# Mutating a minibinder against an HTH cro/C1-type protein

The target was an HTH cro/C1-type domain-containing protein from Lentisphaerota, possibly a single domain of it.

Target sequence: MGKVIDPVLLKAVLELVNSKAGGQSEVARLCGITQKQISNYVSGKTRAMNDESWRKLYPFLRKFLPAEYINRLESGADPENRGDAVSRKQLIELVIGDAELDDAAKLRVIGIINRV

Starting binder, 92 residues: SNMSPEERLEAALEGLAKQIMDLVPVVFGGVDEEDKQEFKLKMIQLLKEINAAMQEPDLEKGQKAYEKIKEKLEKLKEEVREAAEKYRAKNN

The two are predicted to dock like this:
């Protein structure tokens, strides 16, 4: 019932946080989890992500994970579960690329996607 | 209810957004590729309209926007249902 936060995954979380100017707060807003949850992952207070948090974080973490790690996840993962995570990311990326929305509006729409 | 009219409208708009997100698995995994792009664009457009309705300071205008978005979403849900049925029939 959840994704264990091994050292490889922890490194990816740290890299994701460091890649955003707003740090943990910005990552939380983009992914639709609380900043407290991210803080708990980083500190080790939470040893596994619940399934919802994992699904929301994985699309953003993927580029920071080694190819072999991704291979294990995607070749052995539940197809329905993996497909949903990719689908949410694709929708969010369409919002990010929308020519009519300013940056604040993009974040508000992404926020809506992530809290529902 | 203990909610203001503005809070009720926001909750109702979030309810529509949830219905849009419930379409995601079907649109991305249960329809033909040729239909996916149009459905994705319609979902994004409705989410943009929901956001605009949430930002509308005039409650009556926001409520009218809600009703229009709801109507469009019901049409989209029917279109997605039909495309999904076609997809399942073809992939039996």
């Amino acid at each position: 019932m959840g994704k264990v936060i091994d050292p490889v995954l922890l490194k990816a979380v740290l890299e994701l946080v460091n890649s955003k100017a707003g740090g943990q707060s910005e990552v939380a807003r983009l992914c639709g989890i609380t900043q407290k949850q991210i803080s708990n992952y980083v500190s080790g207070k939470t040893r596994a992500m619940n399934d919802e948090s994992w699904r929301k974080l994985y699309p953003f973490l993927r580029k920071f994970l080694p190819a072999e790690y991704i291979n294990r996840l995607e070749s052995g993962a539940d197809p329905e579960n993996r497909g949903d995570a990719v689908s949410r990311k694709q929708l969010i990326e369409l919002v990010i690329g929308d020519a009519e929305l300013d940056d604040a509006a993009k974040l508000r729409v992404i926020g809506i996607i992530n809290r529902v | 209810s203990n909610m203001s009219p503005e809070e009720r409208l926001e909750a109702a708009l979030e309810g529509l957004a949830k219905q849009i997100m419930d379409l995601v698995p079907v649109v991305f995994g249960g329809v033909d590729e040729e239909d996916k792009q149009e459905f994705k664009l319609k979902m994004i457009q409705l989410l943009k309209e929901i956001n605009a309705a949430m930002q509308e300071p005039d409650l009556e205008k926001g409520q009218k926007a809600y009703e229009k978005i709801k109507e469009k979403l019901e049409k989209l849900k029917e279109e997605v249902r039909e495309a999904a049925e076609k997809y399942r029939a073809k992939n039996n």

The site was a largely helical surface, with the target's L91, L94, V109, I112, I113 and V116 offering hydrophobic side chains and its R88, D98, E100, R108 and R115 offering charges. The binder met it with helices 1 and 2. All structures and outcomes here were computed rather than measured. Each variant was compared with the parent sequence, meaning the best design up to that point.

## I44Y and Q55K

In binder helix 2, I44 lay against the target's L91 and L94, and Q55 against its R108. Under I44→Y and Q55→K, interaction was predicted to be strongly disfavoured. No reliable binding geometry emerged. Tyrosine may have crowded the leucines, or lysine may have repelled the arginine.

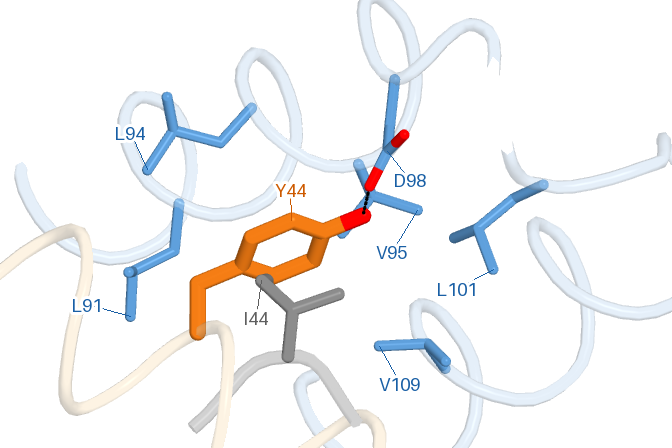
I44→Y near target L91 and L94, with the old side chain gray, the new one orange and target residues blue. Dashes in these pictures mark polar contacts in a single prediction; the description keeps to bonds found in a majority of the models.

## L47P, K48M and N51G

Also in helix 2, L47 touched the target's I113, K48 formed salt bridges with its D98 and E100, and N51 hydrogen-bonded to its R108. For L47→P, K48→M and N51→G together, the computed result was a large loss. The complex could not be placed with confidence. Proline and glycine both destabilize helices, and methionine cannot form salt bridges.

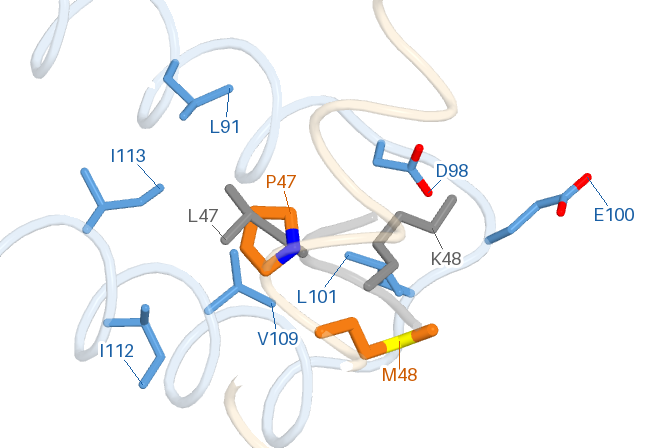
K48→M and L47→P beside target D98, E100 and I113.

## I44V and A84I

I44 rested on the target's L91 and L94, while A84, in binder helix 3, had no lasting contact. Carrying I44→V and A84→I, the binder formed a stronger predicted interaction and became the parent sequence. It shifted so that V44 met the target's L94 and V95, and binder K40 reached L91 and hydrogen-bonded to Q90. I84 made no steady contact. The smaller valine may have allowed better seating, although neither mutation was tested alone.

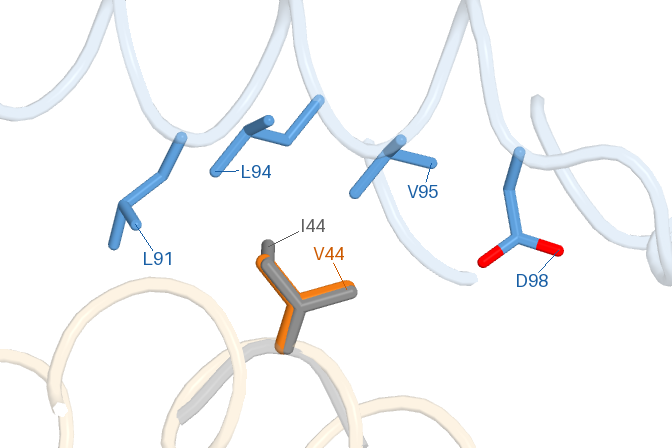
I44→V near target L91, L94 and V95, with the old binder laid onto the new pose.

## E14L

E14, in helix 1, formed a salt bridge with the target's R115. Under E14→L, predicted binding was essentially unaffected, and the parent was kept. In a shifted pose, leucine touched the target's R115 and V116, binder K18 reached V116, and binder E10 took over the salt bridge, perhaps compensating for the lost charge.

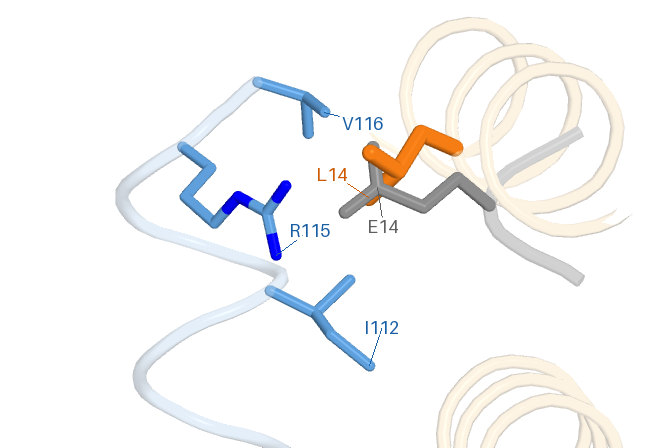
E14→L beside target I112, R115 and V116.

## K40E, N51Q and Y87S

In helix 2, K40 contacted the target's Q90, L91 and L94, and N51 its R108 and V109; Y87, in helix 3, had no regular partner. With K40→E, N51→Q and Y87→S, predicted binding fell far below the parent's. No dependable complex was obtained. Reversing one charge and lengthening an amide may have disrupted the hydrogen bonds to target Q90 and R108.

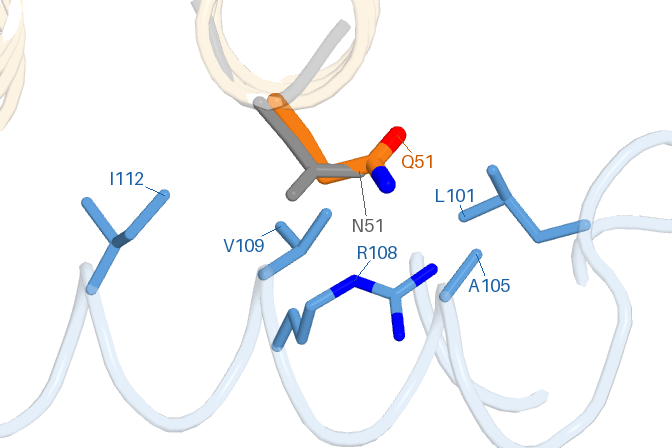
N51→Q near target R108, V109 and I112.

## M21F

M21, in helix 1, lay among the target's R88, L91, I113 and V116. Carrying M21→F, the binder formed a stronger modelled interaction, and this variant became the parent. The ring met the target's D84, S87, R88 and V116. As the pose shifted, binder K18, V24 and F28 gained target V116, L91 and L94 respectively, while A17 lost its hold on V116. A broad, rigid ring probably suited this surface better than flexible methionine.

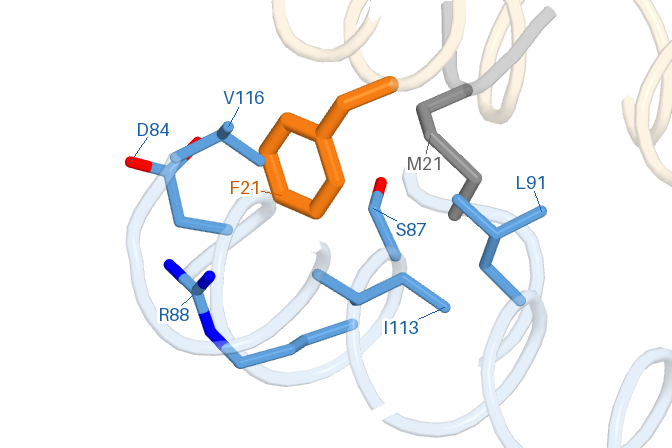
M21→F among target D84, S87, R88 and V116.

## K18H, F28L and L47R

Binder K18 touched the target's V116, F28 its Q90 and L94, and L47 its L91, V109 and I113. Under K18→H, F28→L and L47→R, interaction was predicted to be heavily disfavoured. The binder's placement became uncertain. Burying arginine in a hydrophobic cluster was a plausible cause, though the other mutations could have contributed.

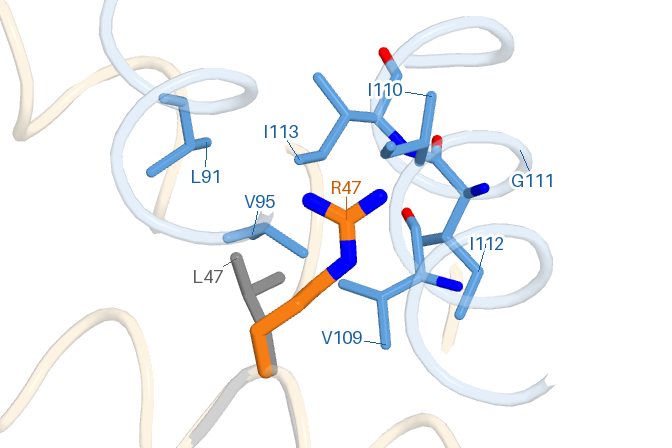
L47→R near target L91, V109 and I113, with the variant laid onto the earlier pose.

## M3L

M3 sat in the binder's N-terminal loop without a stable target contact. For M3→L, the computed result was parity, and the parent stayed. Leucine likewise found no partner, as suited a conservative change outside the interface.

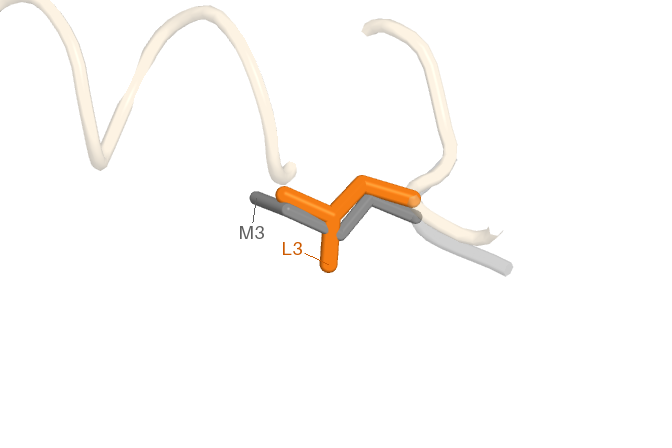
M3→L, with the old binder laid onto the new pose and no target residue close enough to draw.

## F21A, K48N and Q55K

Binder F21 covered the target's D84, S87, R88 and V116, K48 paired with its D98 and E100, and Q55 grazed its R108. Carrying F21→A, K48→N and Q55→K, the binder formed a far weaker predicted interaction. No trustworthy arrangement was found. Removing the ring and the salt bridges together probably weakened both contacting helices.

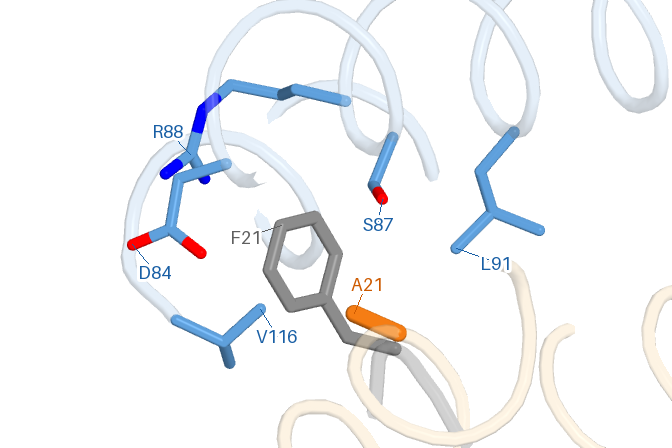
F21→A near target S87, R88 and V116, with the variant laid onto the earlier pose.

## E10K, E14R and F28A

Along helix 1, E10 brushed the target's R115, E14 formed a salt bridge with it, and F28 lay against its Q90 and L94. Under E10→K, E14→R and F28→A, modelled interaction was sharply disfavoured. The geometry was unresolved. Positive charges near R115 could have repelled it, while alanine offered little of the ring's surface.

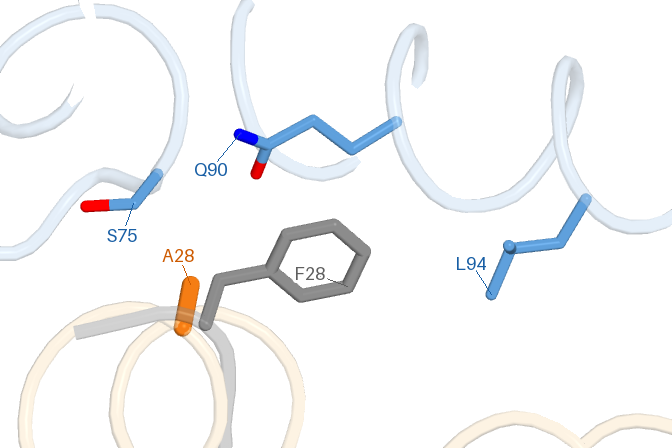
F28→A near target Q90 and L94, with the variant laid onto the earlier pose.

## E14D, F21L and K48Q

Binder E14 paired with the target's R115, F21 covered the patch around its R88, and K48 paired with its D98 and E100. For E14→D, F21→L and K48→Q, predicted binding was level with the parent, which was retained. D14 kept the salt bridge and reached target V116, L21 met S87, R88 and L91, and Q48 held only L101. Binder A17, V24 and N51 added contacts, perhaps offsetting the losses. The salt bridges at position 48 thus appeared dispensable in this combination.

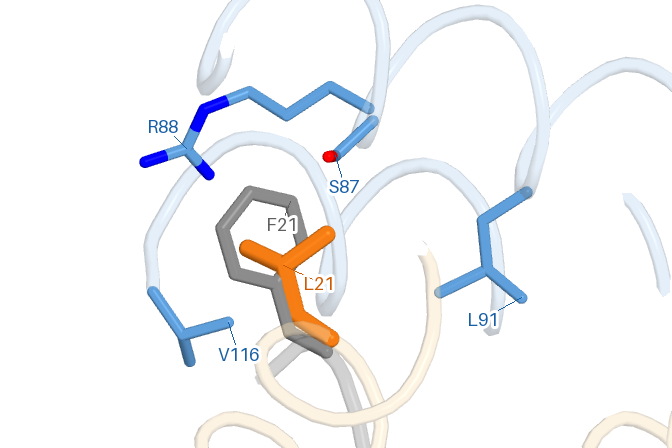
F21→L near target S87, R88 and L91, with the old binder laid onto the new pose.

## K18M, F28N and V44F

Binder K18 contacted the target's V116, F28 its Q90 and L94, and V44 its L94 and D98. Carrying K18→M, F28→N and V44→F, the binder had a much weaker computed interaction. It adopted no convincing position. Like tyrosine earlier, phenylalanine may have been too bulky at position 44, and polar asparagine was a poor chemical match for target L94.

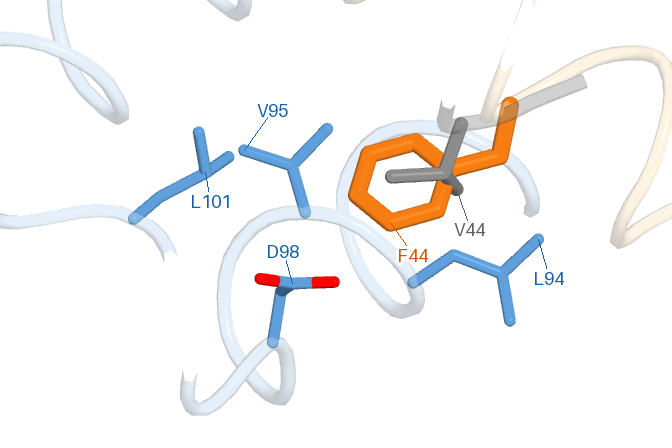
V44→F beside target L94, V95 and D98.

## M3L, E14L and I84A

Binder E14 bridged to the target's R115, whereas M3 and I84 had no persistent contacts. Under M3→L, E14→L and I84→A, interaction was predicted to be favoured, giving a new parent. L14 lay against target R115, binder E10 supplied the salt bridge, and N51 gained target I112. Positions 3 and 84 stayed out of contact. M3→L and E14→L had each been neutral alone, the latter in an earlier parent, so the gain could not be assigned to one mutation.

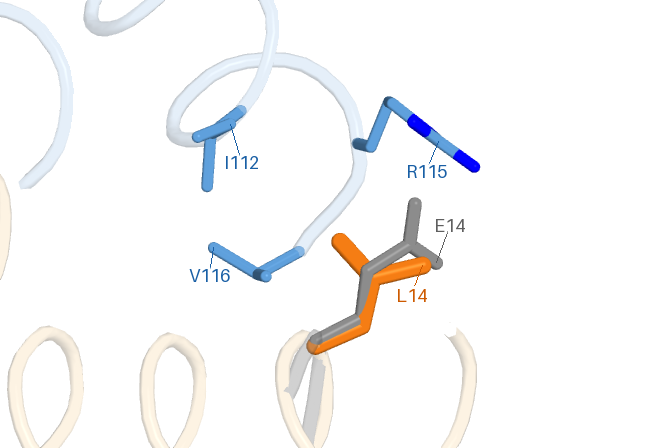
E14→L near target I112, R115 and V116, with the old binder laid onto the new pose.

## Y87W

In this parent, binder Y87 touched the target's R72. For Y87→W, the computed result was parity, leaving the parent in place. Tryptophan kept no steady contact, suggesting that this peripheral interaction contributed little.

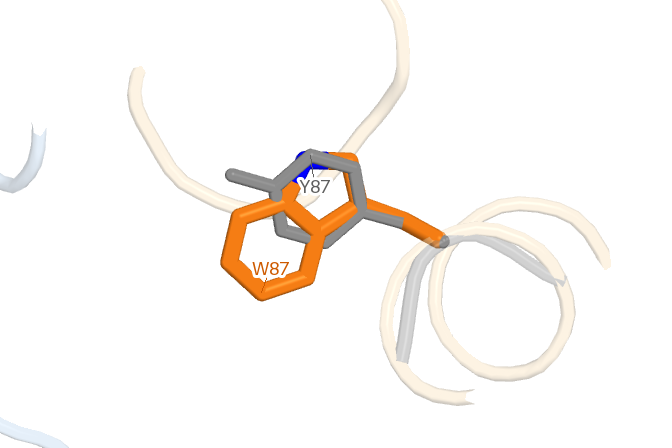
Y87→W, with the old binder laid onto the new pose and no target residue close enough to draw.

## A17F and F21N

In helix 1, A17 skimmed the target's I112 and V116, and F21 met its D84, S87, R88 and V116. Carrying A17→F and F21→N, the binder formed a far weaker predicted interaction. Its orientation could not be established. A ring at position 17 may have lacked room, while asparagine removed hydrophobic surface at 21.

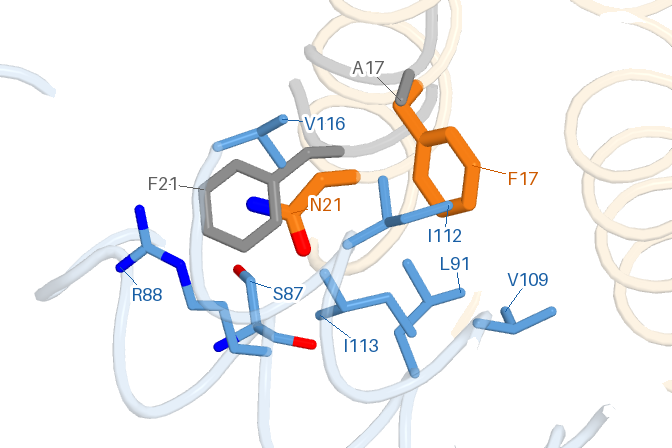
F21→N and A17→F near target R88, I112 and V116.

## L14M

Binder L14 rested against the target's R115. Under L14→M, interaction was predicted to be disfavoured. Methionine also reached target I112, and the pose moved: binder F21 exchanged target D84 and S87 for L91 and I113, and V24 lost L91. The longer side chain may have nudged helix 1 into a less suitable position.

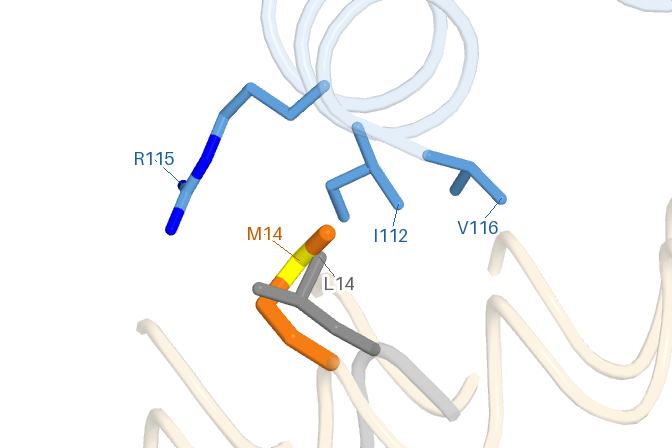
L14→M beside target I112, R115 and V116.

## K90R

K90, near the end of binder helix 3, had no consistent target contact. For K90→R, predicted binding was about equal, and the parent was kept. Although the pose shifted, arginine preserved the charge and stayed outside the interface.

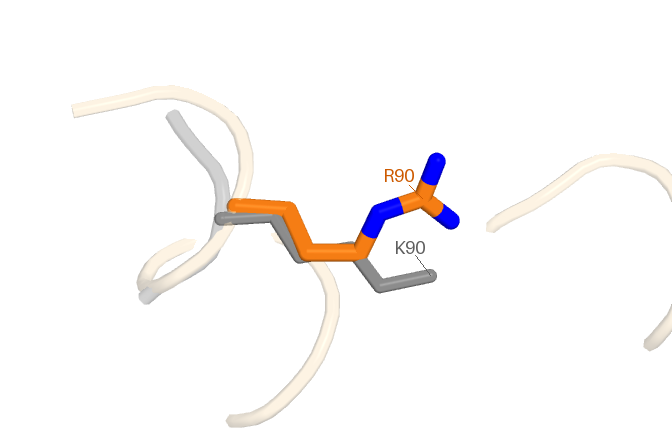
K90→R, with the old binder laid onto the new pose and no target residue close enough to draw.

## K18M and K48W

Binder K18 touched the target's V116, and K48 touched its L101 while pairing with D98 and E100. Carrying K18→M and K48→W, the binder formed a weaker modelled interaction. M18 retained V116, and W48 met target L101, A105 and V109, but the salt bridges vanished and binder N51 exchanged V109 for R108 as the pose shifted. Since glutamine had been tolerated at 48, bulk may have mattered more than lost charge, though K18→M could also have contributed.

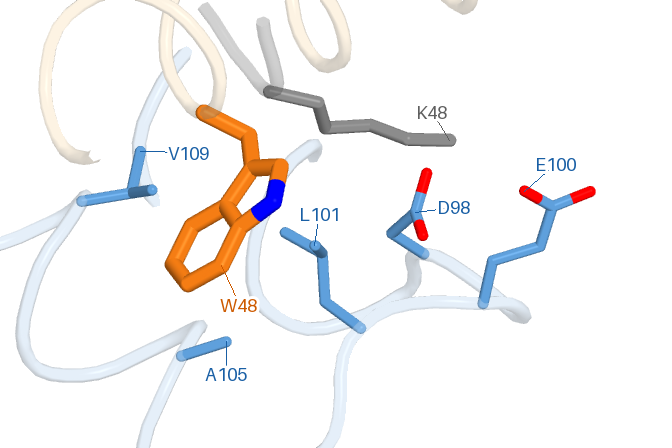
K48→W among target D98, E100, L101 and V109.

## F21H and L47V

Binder F21 lay on the target's D84, S87, R88 and V116, and L47 on its L91, V109 and I113. Under F21→H and L47→V, interaction was predicted to be strongly disfavoured. Histidine preserved the ring's contacts and added a hydrogen bond to the backbone of target R88, while valine reached only V109. Lost hydrophobic contact at 47, burial of a more polar ring at 21, or both may have outweighed the new bond.

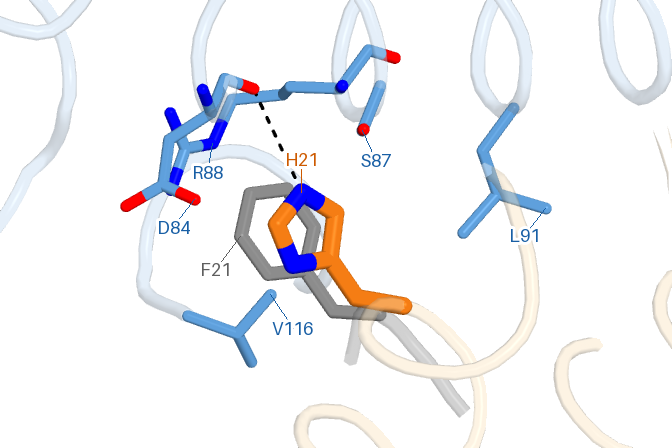
F21→H among target D84, S87, R88 and V116.

## The resulting design and its interface

The best design carried M3→L, E14→L, M21→F and I44→V, with position 84 restored to alanine. Its predicted binding was far better than that of the starting design, and its interface was modelled with confidence.

Final sequence: SNLSPEERLEAALLGLAKQIFDLVPVVFGGVDEEDKQEFKLKMVQLLKEINAAMQEPDLEKGQKAYEKIKEKLEKLKEEVREAAEKYRAKNN

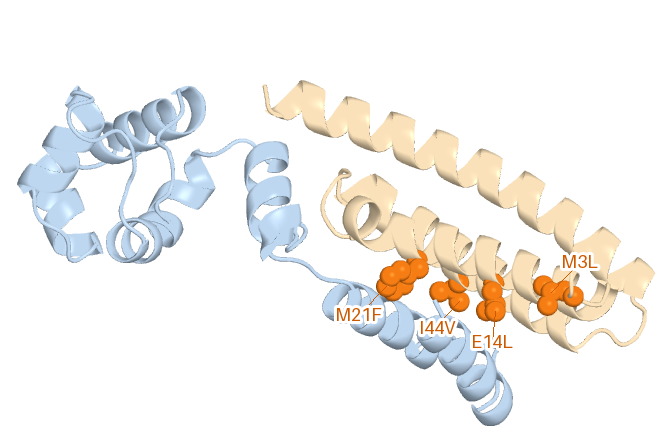
The whole final complex, with the target pale blue, the binder pale orange and side chains that differ from the start as orange spheres.

The predictions favoured a hydrophobic face across binder helices 1 and 2. Position 21 suited a large nonpolar side chain against target S87, R88 and V116, preferably phenylalanine, with leucine tolerated in one combination. The best design kept F28 against target Q90 and L94, compact V44 against L94, and L47 across L91, V109 and I113, with N51 and M54 covering I112.

Around that face, the predictions favoured an acid at binder position 10 or 14 for target R115, and leucine over methionine at 14. Lysine at 48 complemented target D98 and E100, although glutamine was tolerated alongside other changes. Positions 3, 87 and 90 were insensitive to the conservative mutations tried.

Features to avoid included aromatic residues at 17, 44 or 48, small or polar residues at 21 and 28, shortened or charged side chains at 47, positive charges facing target R108 or R115, and helix breakers in helix 2. These warnings remained tentative, because each came from variants with several mutations.